# Side-chain changes in a minibinder against a putative bacterial redox protein

Target, a putative redox protein from bacteria: MDHPEPGTVVVTASGDGTYTQQVTTATHTLLVDEPVAVGGADAGPNPYELLLASLGSCTAITLRMYADRKGIPLTRATIRLRHDRIHAEDCARCETERGLLSRITREIELEGDLDDEQRAKLMLIADKCPVHRTLSSEIAIETRGIGRFQGGPGGEAPGPRRSLG

Starting binder, 71 residues: GELGGLSSEEARKLFEKLLKKAKKNPEFRKLYEELKEEFEKEGDGLSEEDIADLAAIHYLMEFHPPEEFYQ

The site on the target comprised helical stretches spanning Cys58–Lys70 and Lys121–Thr134, with Pro6 and Gly7 in a nearby loop. Basic residues, including Arg69, Lys70, Lys121, Lys128 and Arg133, accompanied a nonpolar patch around Met65 and Pro130. All structures and outcomes were computed, and none was tested by experiment. Changes were made only in the binder, and each trial was compared with the parent sequence, the best design up to that point.

## Trial 1

With lysine in place of Arg12, threonine in place of Asp53 and asparagine in place of His58, predicted binding was reduced. Positions 12 and 58 lost hydrogen bonds to the target backbone at Asp68 and Lys128. Thr53 kept only a hydrogen bond and packing with target Arg69, giving up both salt bridges. Any of these losses could have contributed.

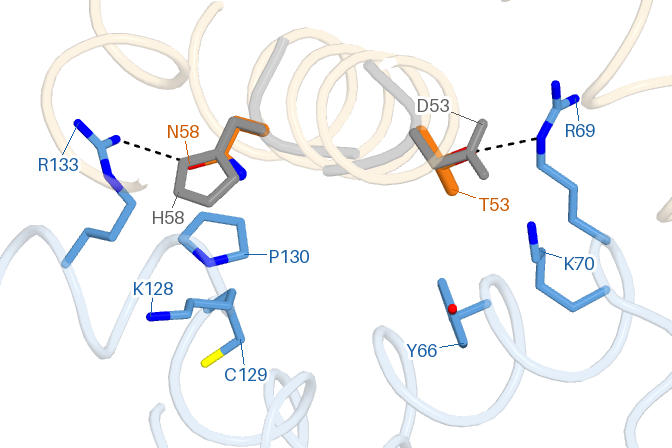
Asn58 and Thr53 near target Arg69, Lys128 and Arg133, with old side chains gray, new ones orange and target residues blue. The close-ups each come from a single predicted structure, whose polar contacts are dashed; the discussion ignores those that don't recur across predictions.

## Trial 2

Isoleucine in place of Glu49, glutamate in place of Met61 and valine in place of Phe63 gave a predicted loss. Ile49 could not retain the salt bridges to target Arg69 and Lys70. Binder Met61 had rested against target Cys58, Ile61 and Pro130; glutamate, probably ill suited to that nonpolar patch, reached only Pro130.

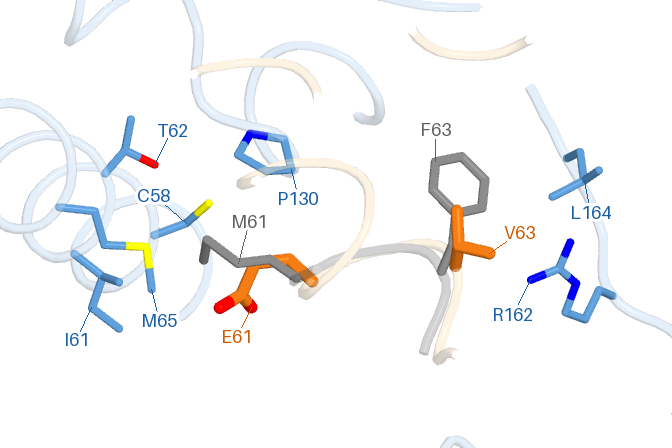
Glu61 and Val63 with target Cys58, Ile61 and Pro130.

## Trial 3

The predicted effect of aspartate in place of Glu16, asparagine in place of Glu34 and proline in place of Asp50 was strongly negative. Asp16 still paired with target Arg69, but Asn34 left Arg133. Pro50 lost a hydrogen bond to target Tyr66 and salt bridges to Lys70 and Lys121, and may also have strained the third helix.

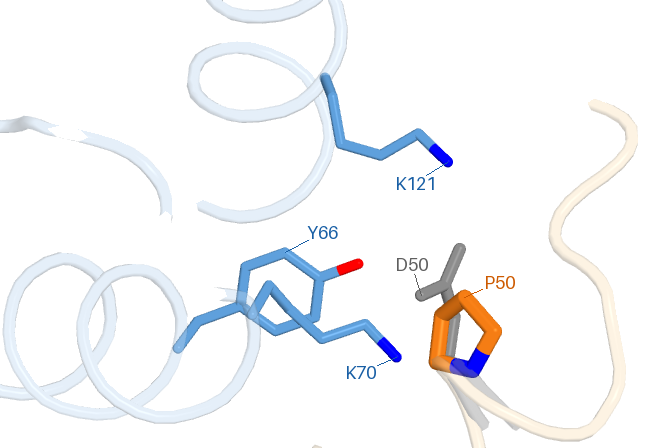
Proline in place of Asp50, beside target Tyr66, Lys70 and Lys121.

## Trial 4

Alanine in place of Phe15, methionine in place of Ile57 and aspartate in place of Pro66 left predicted binding essentially unchanged. Ala15 no longer reached target Arg69, while Met57 kept target Met65 and exchanged Thr62 and Pro130 for Tyr66. Binder position 66 made no steady contact either way. The parent sequence was retained.

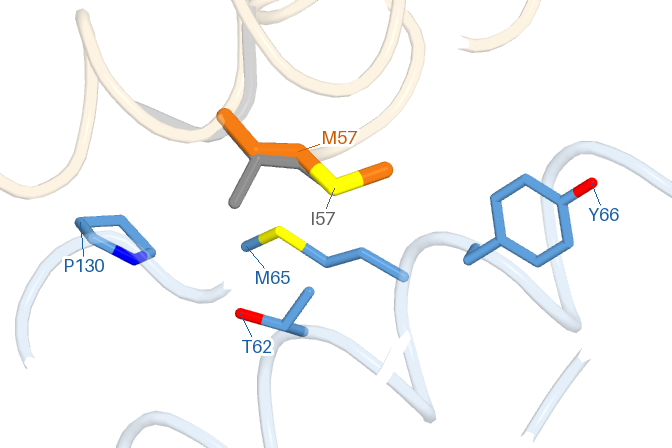
Methionine in place of Ile57, among target Thr62, Met65, Tyr66 and Pro130.

## Trial 5

A design with arginine in place of Glu38 and asparagine in place of both Asp53 and Pro66 was less likely to bind, by the model. Arg38 hydrogen-bonded to target Ser136 and Ser137 but gave up the salt bridge to Arg133, and Asn53 lost those to Arg69 and Lys70. Removing two acids from a basic surface was a plausible cause.

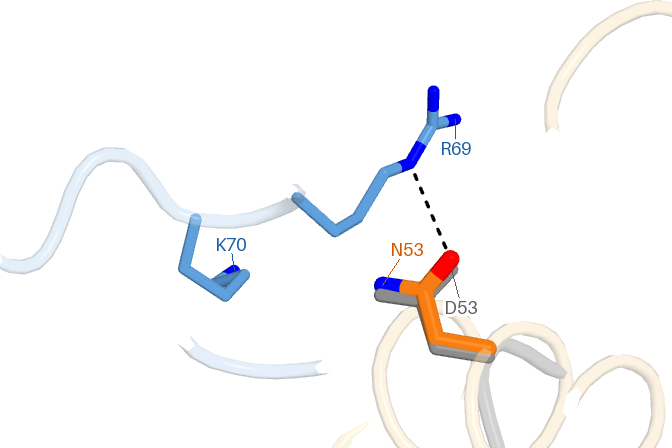
Asparagine in place of Asp53, near target Arg69 and Lys70.

## Trial 6

Tyrosine in place of Ser8, phenylalanine in place of Asp44 and glutamate in place of Asp50 produced a large predicted loss. Tyr8 gained a hydrogen bond to target Asp68, but Phe44 could not form the salt bridge to Lys128. Glu50 held target Tyr66 and Lys121 yet missed Lys70, suggesting that length mattered here as well as charge.

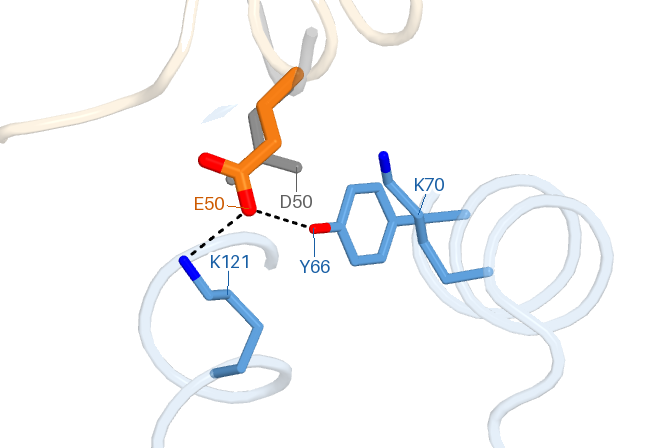
Glutamate in place of Asp50, with target Tyr66, Lys70 and Lys121.

## Trial 7

Predicted binding fell with histidine in place of Arg12, glutamate in place of Leu46 and methionine in place of Ile57. His12 lacked the hydrogen bond to the target backbone, and Glu46 traded packing against target Leu124 and Lys128 for a salt bridge to Lys121. Met57 behaved as in the neutral trial 4, making the other changes likelier causes.

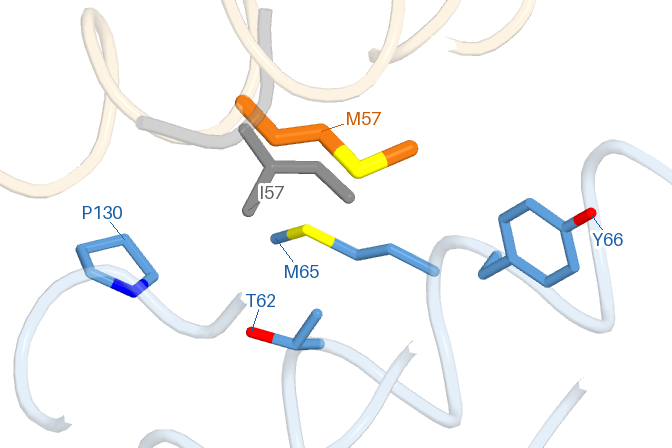
Methionine in place of Ile57, beside target Met65 and Tyr66.

## Trial 8

With phenylalanine in place of Glu16, tryptophan in place of Asp53 and glutamate in place of His58, the predicted effect was sharply negative. The two aromatic residues removed two salt bridges to target Arg69. Glu58 paired with target Arg133, but binder Glu34 lost its own pairing there, and the hydrogen bond to the Lys128 backbone disappeared.

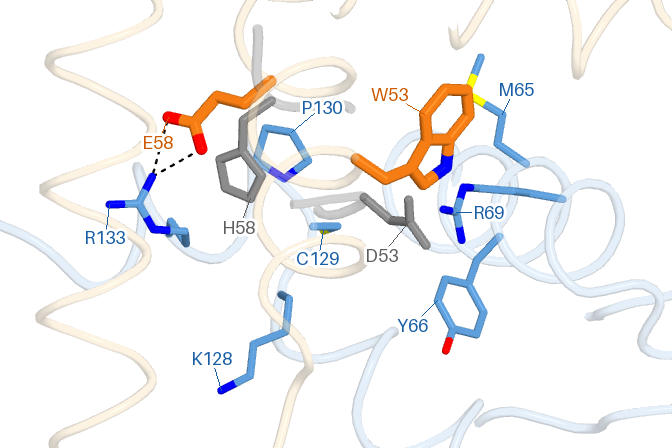
Glu58 and Trp53 with target Arg69, Lys128, Pro130 and Arg133.

## Trial 9

Proline in place of Glu16, asparagine in place of Asp44 and isoleucine in place of Leu46 reduced predicted binding. Positions 16 and 44 lost their salt bridges to target Arg69 and Lys128, and Ile46 shifted from Leu124 and Lys128 to Lys121. Proline may also have disturbed the first helix.

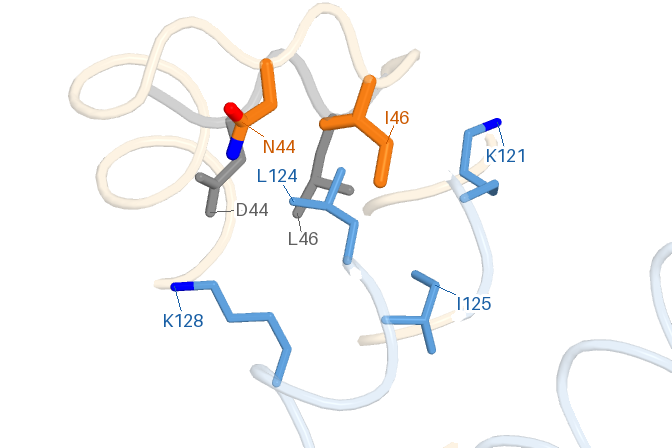
Ile46 and Asn44 near target Lys121, Leu124 and Lys128.

## Trial 10

Arginine in place of Ala11, aspartate in place of Glu49 and tyrosine in place of His64 gave a predicted gain. Arg11 formed a new salt bridge to target Asp68, despite lying near Arg64. Tyr64 lay against target Pro6 and Gly7, where histidine had only grazed Gly7. These additions apparently outweighed the two salt bridges lost at position 49, and this design became the parent sequence.

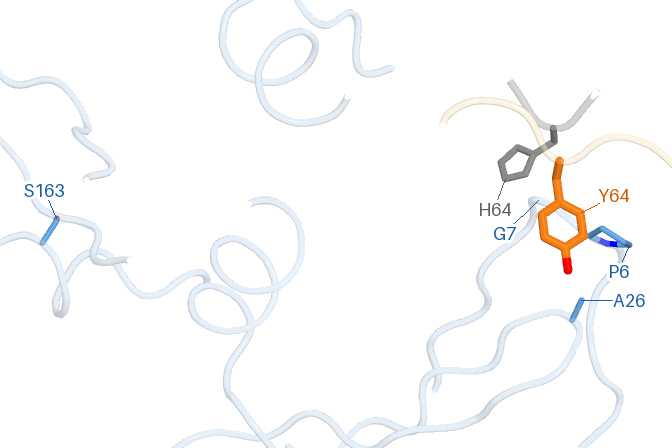
Tyrosine in place of His64, with target Pro6 and Gly7.

## Trial 11

Glutamate in place of Arg11, isoleucine in place of Phe15 and tyrosine in place of Asp44 made the design much less likely to bind, by the model. Salt bridges to target Asp68 and Lys128 vanished from positions 11 and 44, as did that between binder Glu16 and target Arg69. Ile15 contacted target Met65 instead of Arg69.

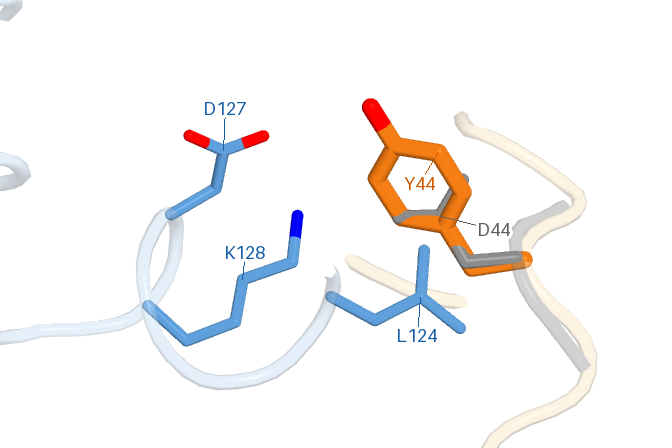
Tyrosine in place of Asp44, beside target Leu124 and Lys128.

## Trial 12

Predicted binding was improved by aspartate in place of Glu16, glutamine in place of Asp53 and phenylalanine in place of Tyr64. Gln53 exchanged its salt bridges for hydrogen bonds to target Arg69 and the Met65 backbone, and packed against Tyr66. Binder Asp49 now paired with target Arg69, perhaps compensating for the lost charge. Asp16 and Phe64 preserved their predecessors' contacts. All three changes were carried forward.

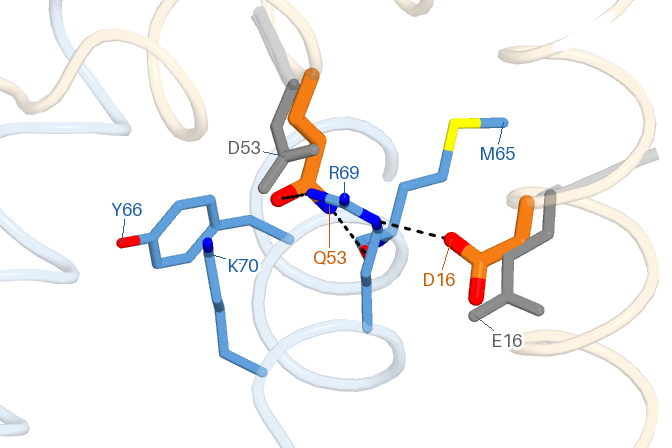
Gln53 and Asp16 with target Met65, Tyr66 and Arg69.

## Trial 13

Phenylalanine in place of Leu3, threonine in place of Gln53 and proline in place of Phe64 had no clear predicted effect. Thr53 retained the contacts with target Tyr66 and Arg69, though not the bond to Met65. Phe3 left target Arg64, and Pro64 left Pro6 and Gly7, suggesting that these peripheral contacts were dispensable. The parent sequence stood.

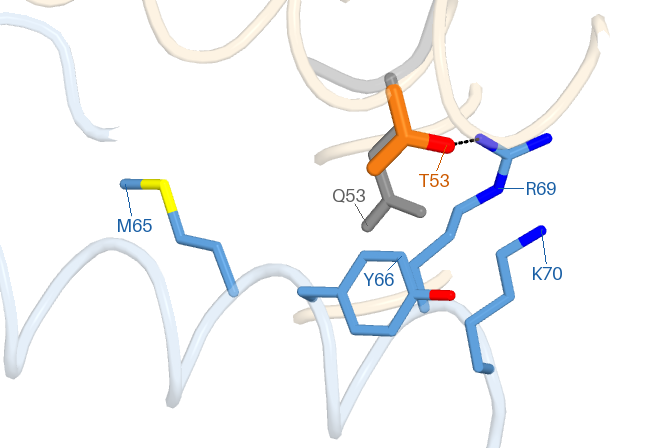
Threonine in place of Gln53, near target Met65, Tyr66 and Arg69.

## Trial 14

A large predicted loss followed glycine in place of Leu3, tyrosine in place of Asp16 and leucine in place of Gln53. Gly3 lost target Arg64, and Leu53 packed but could not hydrogen-bond through its side chain. Neither Tyr16 nor binder Asp49 formed a salt bridge with target Arg69, probably leaving its charge poorly satisfied.

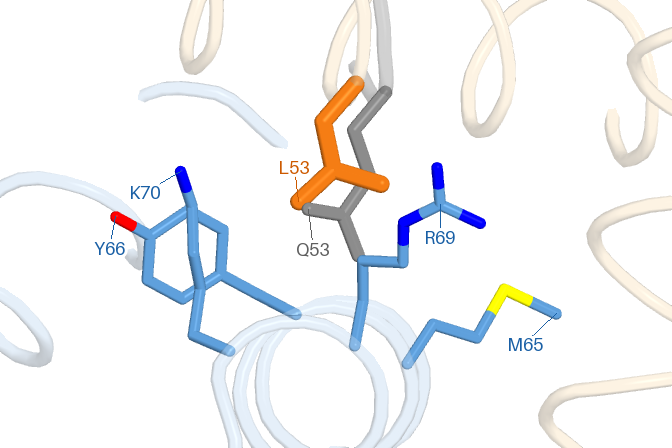
Leucine in place of Gln53, with target Tyr66, Arg69 and Lys70.

## Trial 15

With alanine in place of Leu35, lysine in place of Leu46 and arginine in place of Ile57, predicted binding was greatly reduced. The model could not place the binder reliably, so new contacts could not be assigned. Three nonpolar contacts had been altered, and positive charges facing target Lys128 and the Met65–Pro130 patch were plausibly unfavorable.

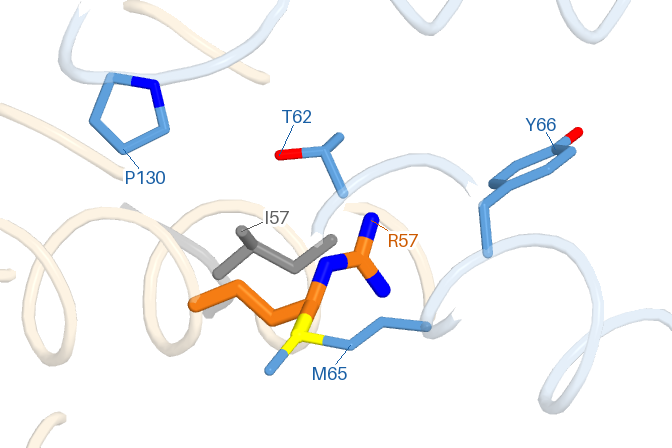
Arginine in place of Ile57, with target Thr62, Met65, Tyr66 and Pro130.

## Trial 16

The predicted effect was strongly negative for leucine in place of Phe39, asparagine in place of Gly45 and tyrosine in place of Asp49. Leu39 still met target Lys128, and Asn45 only brushed Lys121. Tyr49 replaced salt bridges to target Arg69 and Lys70 with packing and one hydrogen bond, while binder Gln53 lost its bond to Arg69. This weakened polar network may have been responsible.

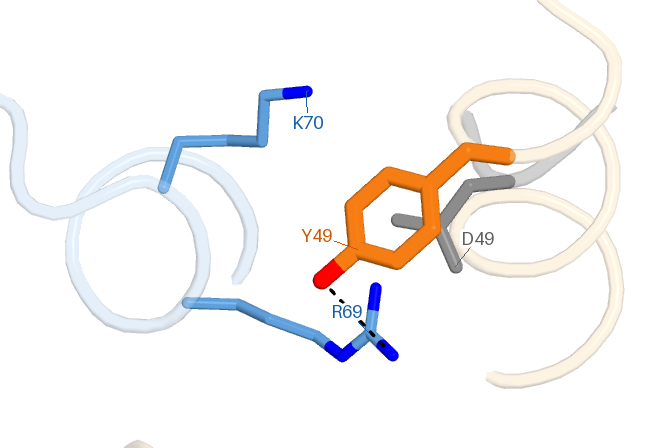
Tyrosine in place of Asp49, beside target Arg69 and Lys70.

## Trial 17

Leucine in place of Phe15, lysine in place of Glu42 and threonine in place of Gln53 yielded a predicted gain. Leu15 kept contact with target Met65 and Arg69, Thr53 hydrogen-bonded to Arg69, and binder Ile57 additionally reached target Tyr66. However, Lys42 replaced a salt bridge to target Lys128 with a like-charge approach, so the contacts did not readily explain the result. These changes were kept.

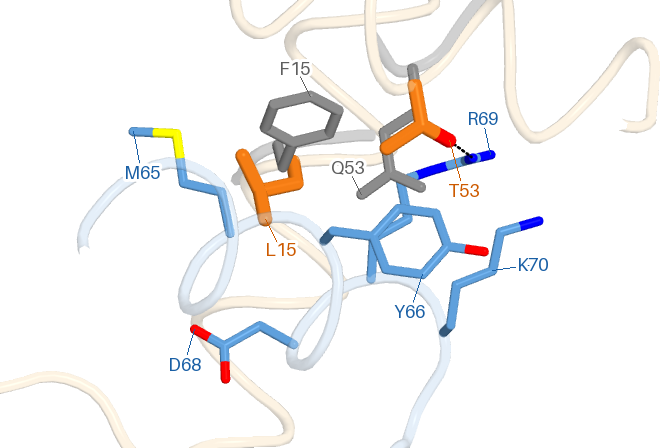
Thr53 and Leu15 with target Met65, Tyr66 and Arg69.

## The final design and what the predictions favored

The best design came from trial 17. It had a confidently modelled interface and was far more likely to bind than the starting design, by the model.

Final sequence: GELGGLSSEERRKLLDKLLKKAKKNPEFRKLYEELKEEFEKKGDGLSEDDIATLAAIHYLMEFFPPEEFYQ

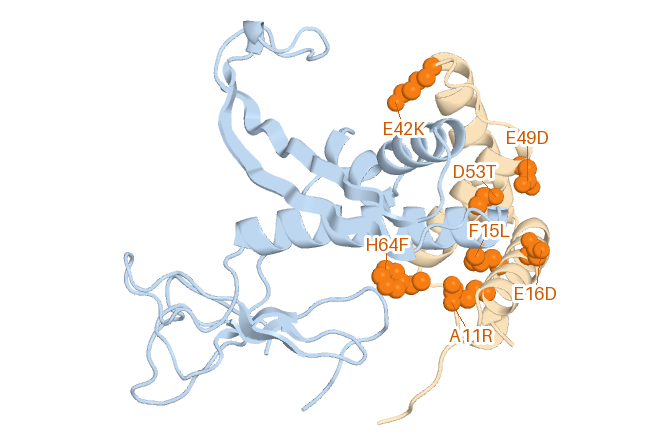
The final complex, with the target pale blue, the binder pale orange and side chains that differed from the start as orange spheres.

Because changes came in threes, preferences at single positions remained inferences. The predictions favored a nonpolar center on the binder's third helix: Leu54 against target Ile125 and Lys128, Ile57 (or methionine) over Met65, and Met61 against Cys58, Ile61 and Pro130. Binder Leu15, Leu35 and Leu46 flanked it.

Around this center, the favored binder presented acids to the target's basic residues: Asp16 to Arg69, Asp49 to Arg69 and Lys70, Asp50 to Lys70 and Lys121, Asp44 to Lys128, and Glu34 and Glu38 to Arg133. Every trial that replaced Asp44 or Asp50 gave a predicted loss, whereas Glu42 was expendable. Binder Arg11 and Arg12 suited target Asp68. Position 53 accepted glutamine or threonine as a hydrogen-bond partner for target Arg69 once Asp49 was present, although threonine and asparagine had appeared in earlier losses.

The predictions argued against charges at binder positions 46, 57 and 61, proline within the helices, and bulky or nonpolar side chains in place of the polar residues facing target Arg69, Lys70 and Lys128.